# Substitutions in a nanobody designed against nitrogen regulatory protein P-II 1

The starting design is a 125-residue nanobody whose three CDR loops rest on a helical patch of nitrogen regulatory protein P-II 1 from Eubacteriales.

Target sequence: MKKIEAIVRPEQIEILKDALLKAKINGITINQVFGCGNQYGWTEYHRGTEIIMNTLPKVEFKIVVPDDRLEEIISIIVQNSQTGEVGDGKIFVTEVIDCIRIRSGERGNAAL

Starting nanobody: QVQLVESGGGSVQAGGSLRLSCAASGYKFKPLTYGWFRQAPGKEREGVAALEYFKKDTYYADSVKGRFTVSLDNAKNTVYLQMNSLKPEDTALYYCAAGNNYLDDFNDESEYAYWGQGTQVTVSA

Predicted complex (target, then binder):
Amino acid sequence: MKKIEAIVRPEQIEILKDALLKAKINGITINQVFGCGNQYGWTEYHRGTEIIMNTLPKVEFKIVVPDDRLEEIISIIVQNSQTGEVGDGKIFVTEVIDCIRIRSGERGNAAL
Amino acid sequence: QVQLVESGGGSVQAGGSLRLSCAASGYKFKPLTYGWFRQAPGKEREGVAALEYFKKDTYYADSVKGRFTVSLDNAKNTVYLQMNSLKPEDTALYYCAAGNNYLDDFNDESEYAYWGQGTQVTVSA
């Protein structure tokens, strides 16, 4: 199993959620977060001073998927969240050794 | 940006076969769906066949089931429409399309983000 943590623009919430639901991904956790990236670095002086001030709102999608669906779900996230501009965000992938459904005690991919 | 280029159109007698090709390029992530549409003169454009890349599901209009086959050559990034037992009513301009989402309705043009220029198929009686 893999955990996908996608940091995306807030404007993309409904588009990305809809695309993931079409892919039968139902266990989606969405957090509102704030990000500060290198795109607002120390190179700005007079106009750039106004850029440095921003910690920007972002949205984090957390999804756990079977290993054989990882590339599919990454493709969906990118194709339904990218604009081509700086600030589109990032996807982080980590290994998940087990998932337990609290209601039933089911484990692994069956608990997804 | 995704670009789609159709080829393989032409003229054939009824009962013949043609294979249409659609070469896809200009993407970093392969489209999730591919569709074939056709438009006969004076008619609305209609969905003919579709393929969902990861799910490997295929869809066909009732008028072409058993005669047409959609397939993908992943190594060549090329989608094919094999058209067998062609009829005069199959005469149309055939379009390749690609989408960023799985399909709710393969005949719905709004589910496809990218379109080719079309290739003419003419079936004589």

Numbering runs sequentially along each chain, without an antibody scheme. In CDR1, Phe29, Lys30 and Leu32 meet the target between Ile74 and Gln79. In CDR2, Phe54 lies against the target's Glu71, Glu72 and Ser75. In CDR3, Asn100, Asn101, Tyr102 and Asp104 reach from the target's Gln79 and Asn80 across to its Ala19, Lys22, Ala23 and Glu72.

All structures and outcomes here come from computation, not experiment. Substitutions are always in the binder, and each variant is built on and compared with the current lead, initially the starting design.

## P31S, F54K and Y102L

Q: Pro31 grazes the target's Gln79, Phe54 covers its Glu71, Glu72 and Ser75, and Tyr102 contacts its Ala23 and hydrogen-bonds to Glu72. Do P31S, F54K and Y102L disrupt association?

A: Yes, predicted association is severely disrupted, and no reliable pose emerges. Removing two aromatic rings probably strips away much of the packing.

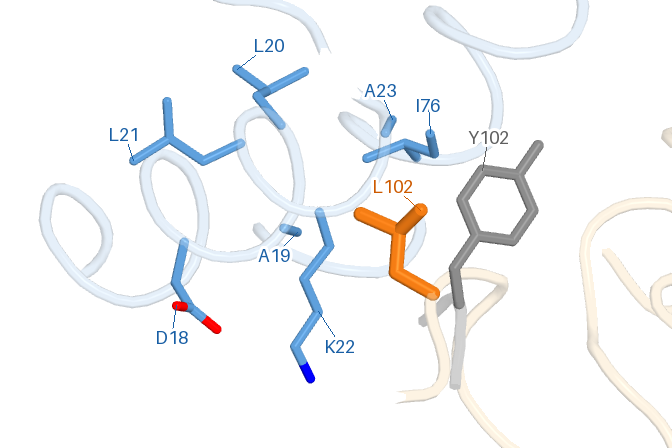
Y102L overlaid on the earlier pose near target Ala19, Lys22, Ala23 and Ile76, with the old side chain gray, the new one orange and target residues blue. Dashes in these pictures mark polar contacts in a single prediction; a bond that most other predictions lack is treated as absent in the text.

## F54Y and N100R

Q: Phe54 rests on the target's Glu71, Glu72 and Ser75, while Asn100 lies against its Gln79 and makes a backbone hydrogen bond to Asn80. Could F54Y and N100R cost the binder some grip?

A: No, the predicted grip tightens, and this variant becomes the current lead. Tyr54 contacts Glu72 and Ser75, and Arg100 keeps both of asparagine's interactions. A hydroxyl may suit this polar surface, and arginine may cover Gln79 better, but no new contact explains the gain.

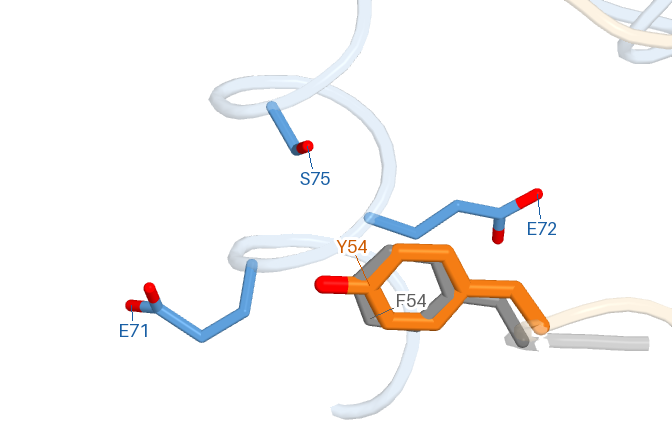
F54Y beside target Glu71, Glu72 and Ser75.

## F29Y, T33A and K55R

Q: Phe29 sits against the target's Ile74, Ser75, Val78 and Gln79, Thr33 has no steady partner, and Lys55 brushes the target's Lys22. Do F29Y, T33A and K55R improve binding over the current lead?

A: Yes, predicted binding improves, and all three carry forward. Tyr29 keeps the same neighbors and Ala33 stays clear of the target. Arg55 hydrogen-bonds to the backbone of Lys22, and the binder's Asp104 now packs against that lysine, so firmer anchoring there may contribute.

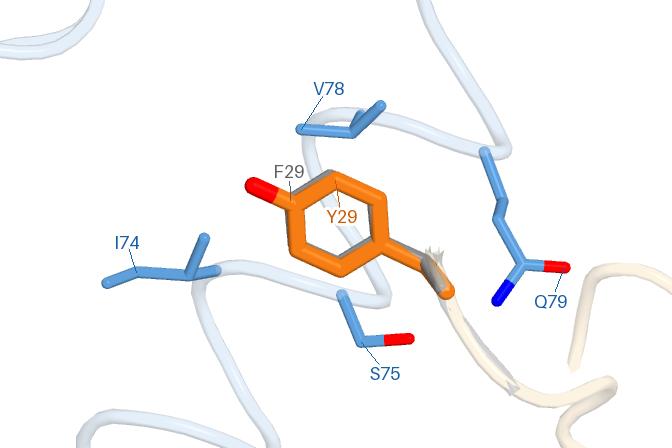
F29Y beside target Ile74, Ser75, Val78 and Gln79.

## P31H, Y54K, G99W and N101L

Q: Pro31 and Gly99 skim the target's Gln79, Tyr54 covers its Glu71, Glu72 and Ser75, and Asn101 touches its Ala19. Do P31H, Y54K, G99W and N101L disrupt association?

A: Yes, modelled association suffers badly, leaving no dependable pose. Despite the nearby glutamates, lysine may be a poor substitute for a flat ring, and tryptophan may not fit in glycine's place.

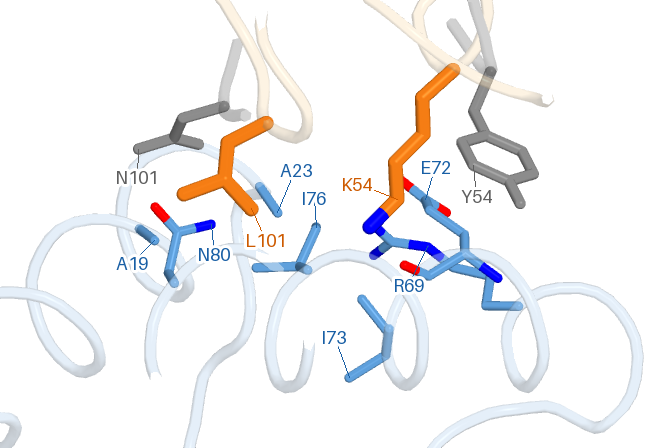
Y54K and N101L overlaid on the earlier pose near target Ala19, Glu72, Ile76 and Asn80.

## Y54H, R55E and N101K

Q: Tyr54 lies on the target's Glu71, Glu72 and Ser75, Arg55 bonds to its Lys22 backbone, and Asn101 meets its Ala19. Could Y54H, R55E and N101K weaken the grip?

A: Yes, the predicted grip loosens greatly, and the binder cannot be placed with confidence. Histidine offers a smaller ring, glutamate cannot donate arginine's hydrogen bond, and Lys101 may be repelled by the target's Lys22.

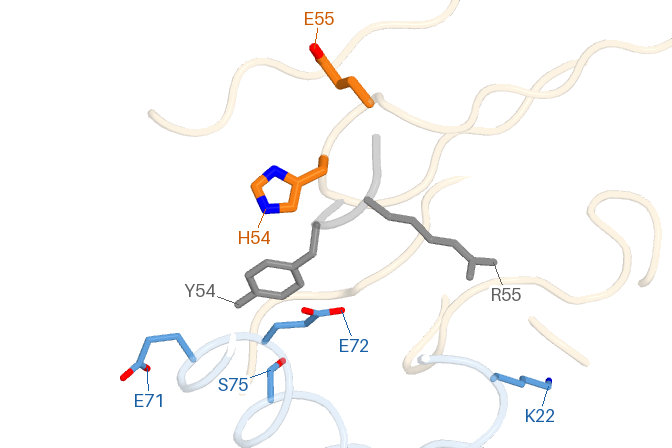
Y54H and R55E overlaid on the earlier pose near target Lys22, Glu71, Glu72 and Ser75.

## L32S, R100Q and D104Q

Q: Leu32 contacts the target's Ile76, Arg100 its Gln79 and Asn80, and Asp104 forms a salt bridge with its Lys22. Do L32S, R100Q and D104Q improve binding?

A: No, predicted binding declines steeply, with no trustworthy pose. Giving up a hydrophobic contact and a charge pair together is a plausible cause.

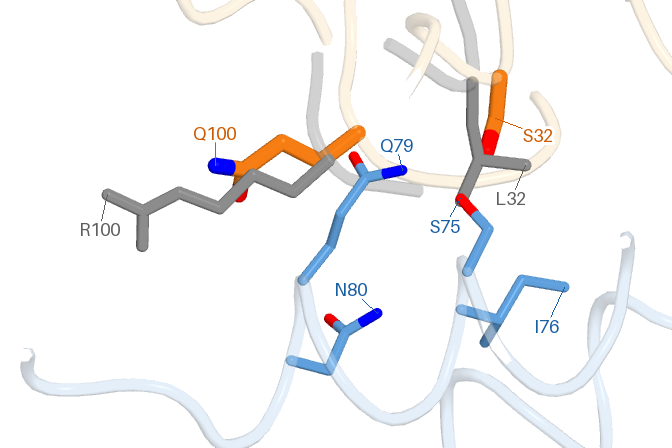
R100Q and L32S near target Ser75, Ile76, Gln79 and Asn80.

## P31R, R100S, N101K and Y102T

Q: Pro31 grazes the target's Gln79, Arg100 engages its Gln79 and Asn80, Asn101 its Ala19, and Tyr102 its Ala23 and Glu72. Do P31R, R100S, N101K and Y102T disrupt association?

A: Yes, computed association drops sharply and the pose is uncertain. Threonine is probably too short to reproduce tyrosine's packing and its bond to Glu72, though the other substitutions may share the blame.

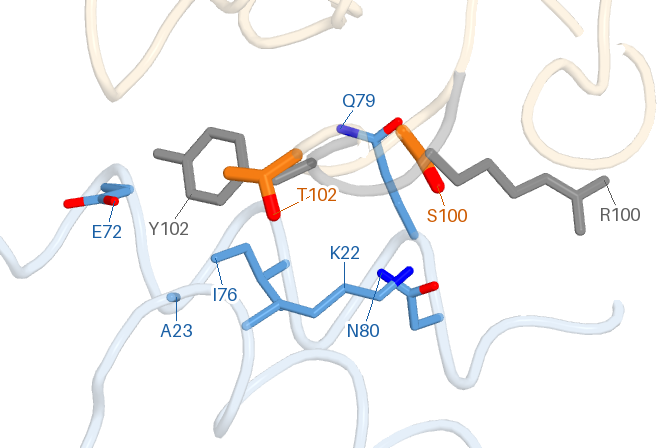
Y102T and R100S overlaid on the earlier pose near target Ala23, Glu72, Gln79 and Asn80.

## Y54N and E111L

Q: Tyr54 packs against the target's Glu71, Glu72 and Ser75, whereas Glu111 only brushes its Lys22. Could Y54N and E111L cost some grip?

A: Yes, the predicted grip is much looser. Asn54 makes no lasting contact, the binder's Arg55 loses its bond to Lys22, and Leu111 remains marginal. The missing ring is the likelier cause, since it may also steady the neighboring arginine.

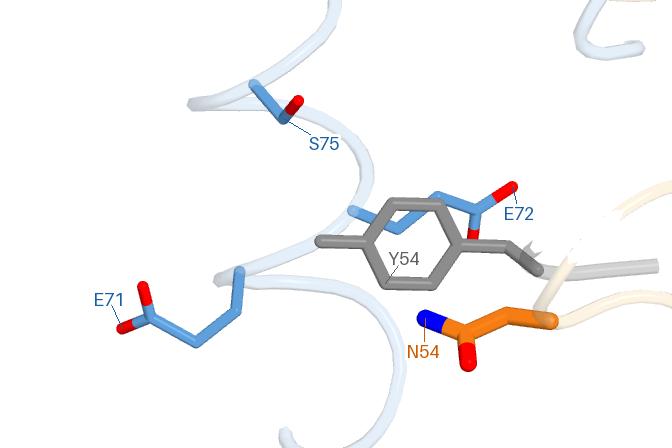
Y54N beside target Glu71, Glu72 and Ser75.

## Y29F, K30N, R55L and R100T

Q: Tyr29 covers the target's Ile74, Ser75, Val78 and Gln79. Hydrogen bonds involving backbone atoms link Lys30, Arg55 and Arg100 to the target's Gln79, Lys22 and Asn80, respectively. Do Y29F, K30N, R55L and R100T improve binding?

A: No, predicted binding declines greatly. Phe29 and Thr100 preserve the old contacts and Asn30 adds a backbone bond to Ser75, but Leu55 merely grazes Glu72. The binder's Tyr54 also slips off Ser75 and its Asp104 stops packing on Lys22, suggesting that this side of the interface has loosened.

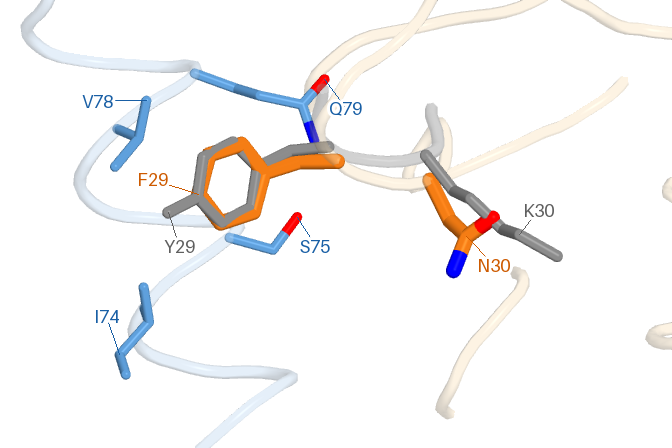
Y29F and K30N beside target Ile74, Ser75, Val78 and Gln79.

## P31T and R100Q

Q: Pro31 skims the target's Gln79, and Arg100 lies against it while bonding through the backbone to the target's Asn80. Do P31T and R100Q disrupt association?

A: Yes, predicted association weakens. Both new residues keep those contacts, but the binder's Tyr29 no longer packs on Gln79. Proline may help shape CDR1, or glutamine may be a poorer fit than arginine.

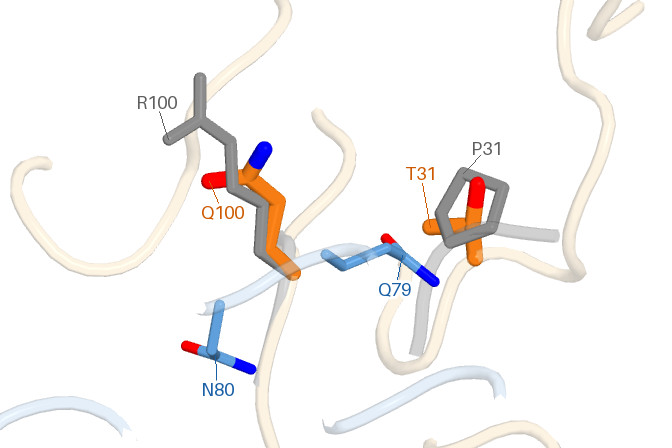
R100Q and P31T beside target Gln79 and Asn80.

## Y29N, R100Y and Y102W

Q: Tyr29 spans the target's Ile74, Ser75, Val78 and Gln79, Arg100 meets its Gln79 and Asn80, and Tyr102 its Ala23 and Glu72. Could Y29N, R100Y and Y102W loosen the grip?

A: Yes, the modelled grip weakens drastically, and no convincing pose remains. Asparagine probably covers Ile74 and Val78 poorly, while tryptophan lacks the hydroxyl suited to Glu72.

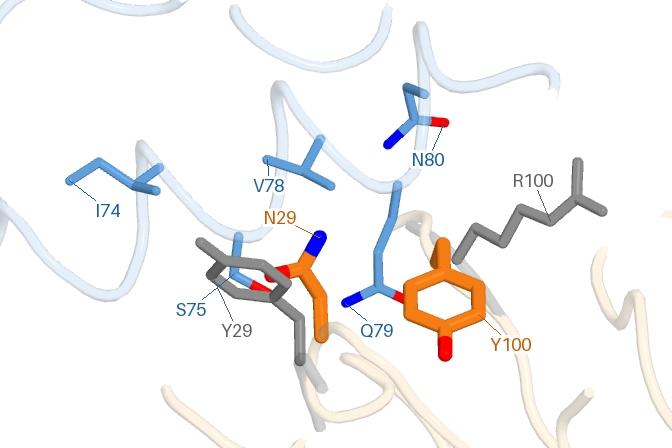
Y29N and R100Y overlaid on the earlier pose near target Ile74, Val78, Gln79 and Asn80.

## L32I, Y34F, N101S and N107S

Q: Leu32 touches the target's Ile76 and Asn101 its Ala19, while Tyr34 and Asn107 have no steady target contact. Do L32I, Y34F, N101S and N107S improve binding?

A: Yes, predicted binding improves, making this the current lead. Ile32 reaches Ser75 as well as Ile76, Ser101 stays on Ala19, and Phe34 and Ser107 remain off the interface. The gain comes even though the binder's Tyr29 stops packing on Gln79 and its Arg55 loses the Lys22 bond. Isoleucine may fit the helix more snugly, but its effect is not isolated.

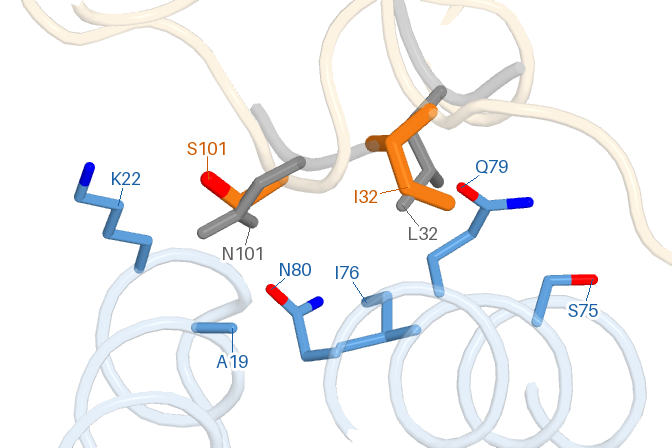
L32I and N101S near target Ala19, Lys22, Ser75 and Ile76.

## Y29F and R100N

Q: Tyr29 now rests on the target's Ile74, Ser75 and Val78 with a backbone bond to Gln79, and Arg100 engages the target's Gln79 and Asn80. Do Y29F and R100N disrupt association?

A: Yes, predicted association is weaker. Phe29 keeps the packing but loses the bond, while Asn100 keeps arginine's contacts and adds a bond to the Gln79 backbone. This trade does not clearly explain the decline.

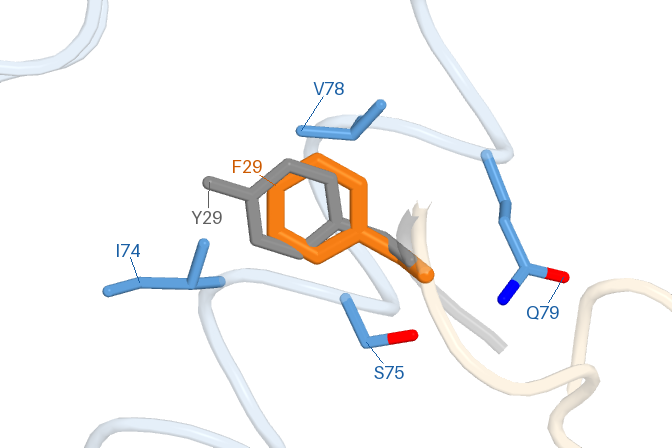
Y29F beside target Ile74, Ser75, Val78 and Gln79.

## Y29F, Y54F and R100N

Q: Tyr29 and Arg100 hold those same contacts, and Tyr54 hydrogen-bonds to the target's Ser75 besides packing on it, Glu71 and Glu72. Could Y29F, Y54F and R100N cost some grip?

A: Yes, the predicted grip loosens. Phe29 and Asn100 behave as in the previous variant, and Phe54 packs without the hydrogen bond. The decline is broadly similar, suggesting that the ring at 54 matters more than its hydroxyl.

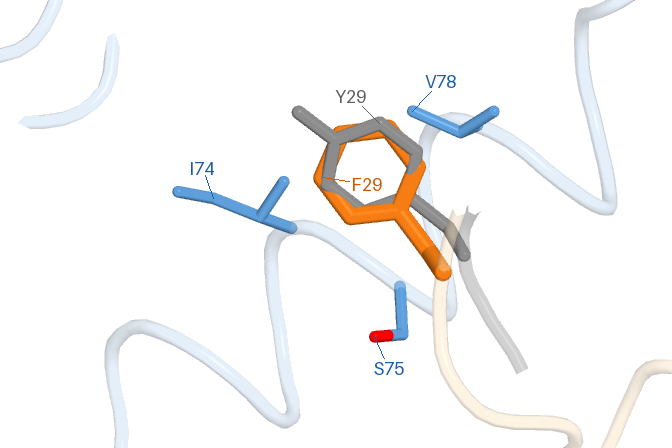
Y29F beside target Ile74, Ser75 and Val78.

## Y29F, Y54F, D57E and R100F

Q: Tyr29 and Tyr54 line the target's helix from Glu71 to Gln79, Arg100 meets its Gln79 and Asn80, and Asp57 has no steady partner. Do Y29F, Y54F, D57E and R100F improve binding?

A: No, predicted binding declines markedly. Phe54 loses the Ser75 bond, but Phe29 and Phe100 keep the old contacts and Glu57 gains none. Contacts alone do not explain so large a drop, although a nonpolar ring may be ill suited to the amides of Gln79 and Asn80.

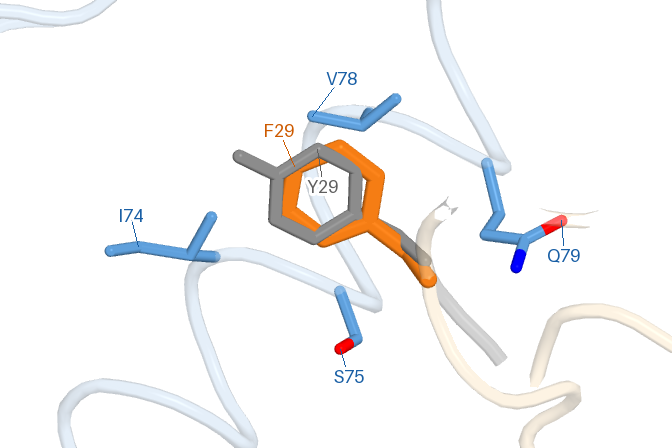
Y29F near target Ile74, Ser75, Val78 and Gln79.

## Y29V, R100L, Y102I and D104A

Q: Tyr29 contacts the target's Ile74, Ser75, Val78 and Gln79, Arg100 its Gln79 and Asn80, Tyr102 its Lys22, Ala23 and Glu72, and Asp104 pairs with its Lys22. Do Y29V, R100L, Y102I and D104A disrupt association?

A: Yes, computed association deteriorates badly, with no credible pose. Aliphatic side chains likely cannot replace two rings, a side-chain hydrogen bond and a salt bridge.

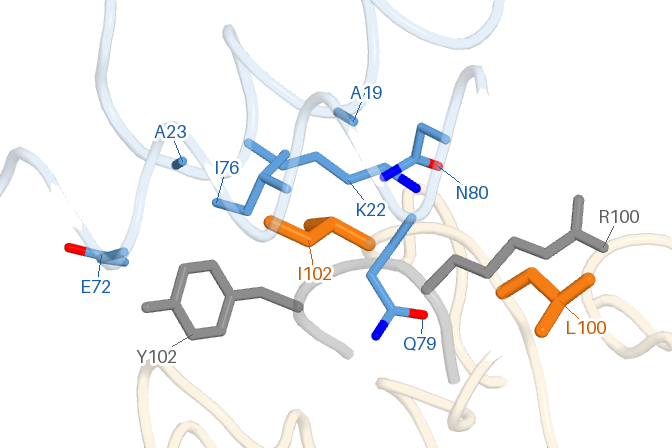
Y102I and R100L near target Lys22, Ala23, Glu72, Gln79 and Asn80.

## Y29F, R100N and S101D

Q: Tyr29 and Arg100 both engage the target's Gln79 and its neighbors, and Ser101 rests on its Ala19. Could Y29F, R100N and S101D weaken the grip?

A: Yes, the predicted grip loosens greatly. Phe29 loses its Gln79 bond and Asn100 keeps arginine's contacts, while Asp101 stays on Ala19 and gains a salt bridge to Lys22. Y29F and R100N alone cost less, which points to the aspartate. Its charge may be costly to bury beside alanine, or may compete with the binder's Asp104.

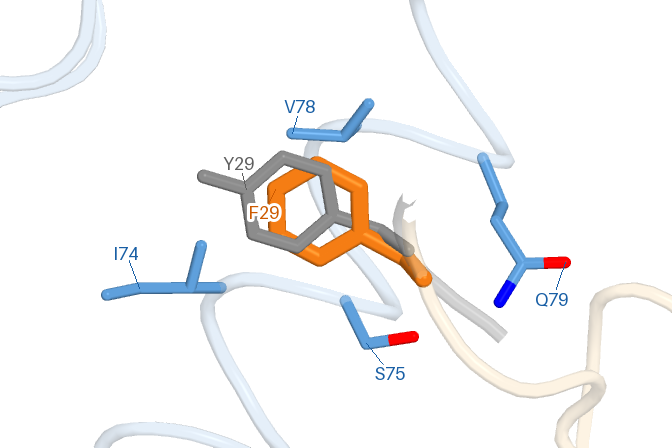
Y29F beside target Ile74, Ser75, Val78 and Gln79.

## P31V, I32V, Y54F and Y102D

Q: Pro31 brushes the target's Gln79, Ile32 meets its Ser75 and Ile76, and Tyr54 and Tyr102 pack around its Glu72, bonding to Ser75 and Glu72, respectively. Do P31V, I32V, Y54F and Y102D improve binding?

A: No, predicted binding falls steeply and the pose is unresolved. Phe54 holds a pose in other variants, so Asp102 is a stronger suspect: it removes a ring and may repel Glu72.

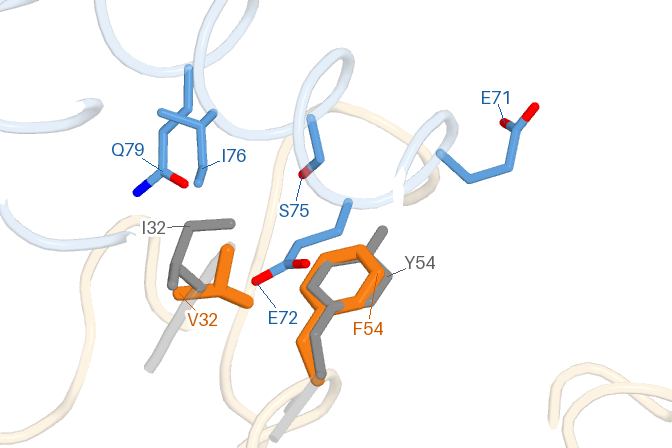
Y54F and I32V near target Glu71, Glu72, Ser75 and Ile76.

## Y54L, S101D and Y102L

Q: Tyr54 covers the target's Glu71, Glu72 and Ser75, Ser101 its Ala19, and Tyr102 its Lys22, Ala23 and Glu72. Do Y54L, S101D and Y102L disrupt association?

A: Yes, predicted association is heavily disrupted, with no reliable placement. Leucine offers neither tyrosine's flat face nor its hydroxyl, and Asp101 probably adds to the cost.

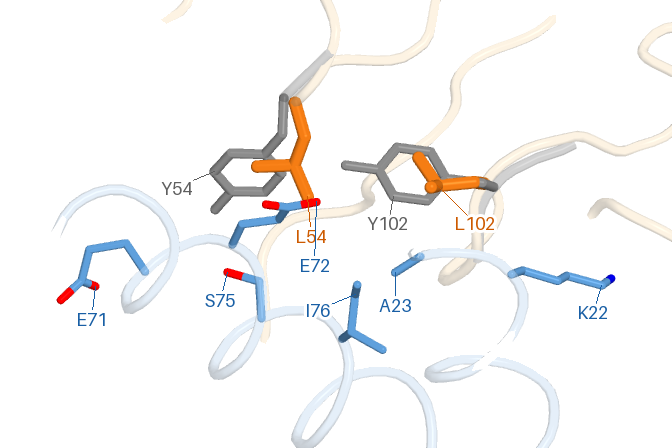
Y102L and Y54L overlaid on the earlier pose near target Lys22, Ala23, Glu72 and Ser75.

## The final design and what the target favors

The best design overall carries F29Y, L32I, T33A, Y34F, F54Y, K55R, N100R, N101S and N107S. It has a confidently modelled interface and is predicted to bind far better than the starting design.

Final nanobody: QVQLVESGGGSVQAGGSLRLSCAASGYKYKPIAFGWFRQAPGKEREGVAALEYYRKDTYYADSVKGRFTVSLDNAKNTVYLQMNSLKPEDTALYYCAAGRSYLDDFSDESEYAYWGQGTQVTVSA

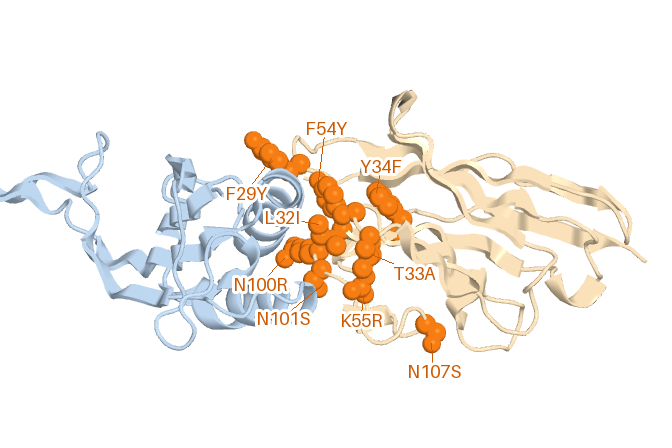
The whole final complex, with the target pale blue, the binder pale orange and side chains that differ from the start as orange spheres.

The predictions favor three aromatic anchors on the binder. Tyr29 covers the target's Ile74, Ser75 and Val78, Tyr54 lies on its Glu71, Glu72 and Ser75, and Tyr102 packs on its Lys22 and Ala23 while hydrogen-bonding to Glu72. Every variant that replaces Tyr102, or puts anything but tyrosine or phenylalanine at 29 or 54, fares far worse.

Around these anchors, the predictions favor a hydrophobic residue such as isoleucine at binder position 32 against the target's Ile76, arginine at 100 beside Gln79 and Asn80, a small neutral residue at 101 against Ala19, and aspartate at 104 to pair with Lys22. Most of these preferences are inferred from substitutions made together. The predictions argue against shrinking the anchors, placing a charge at 101, or assuming that an extra hydrogen bond or salt bridge will improve the design.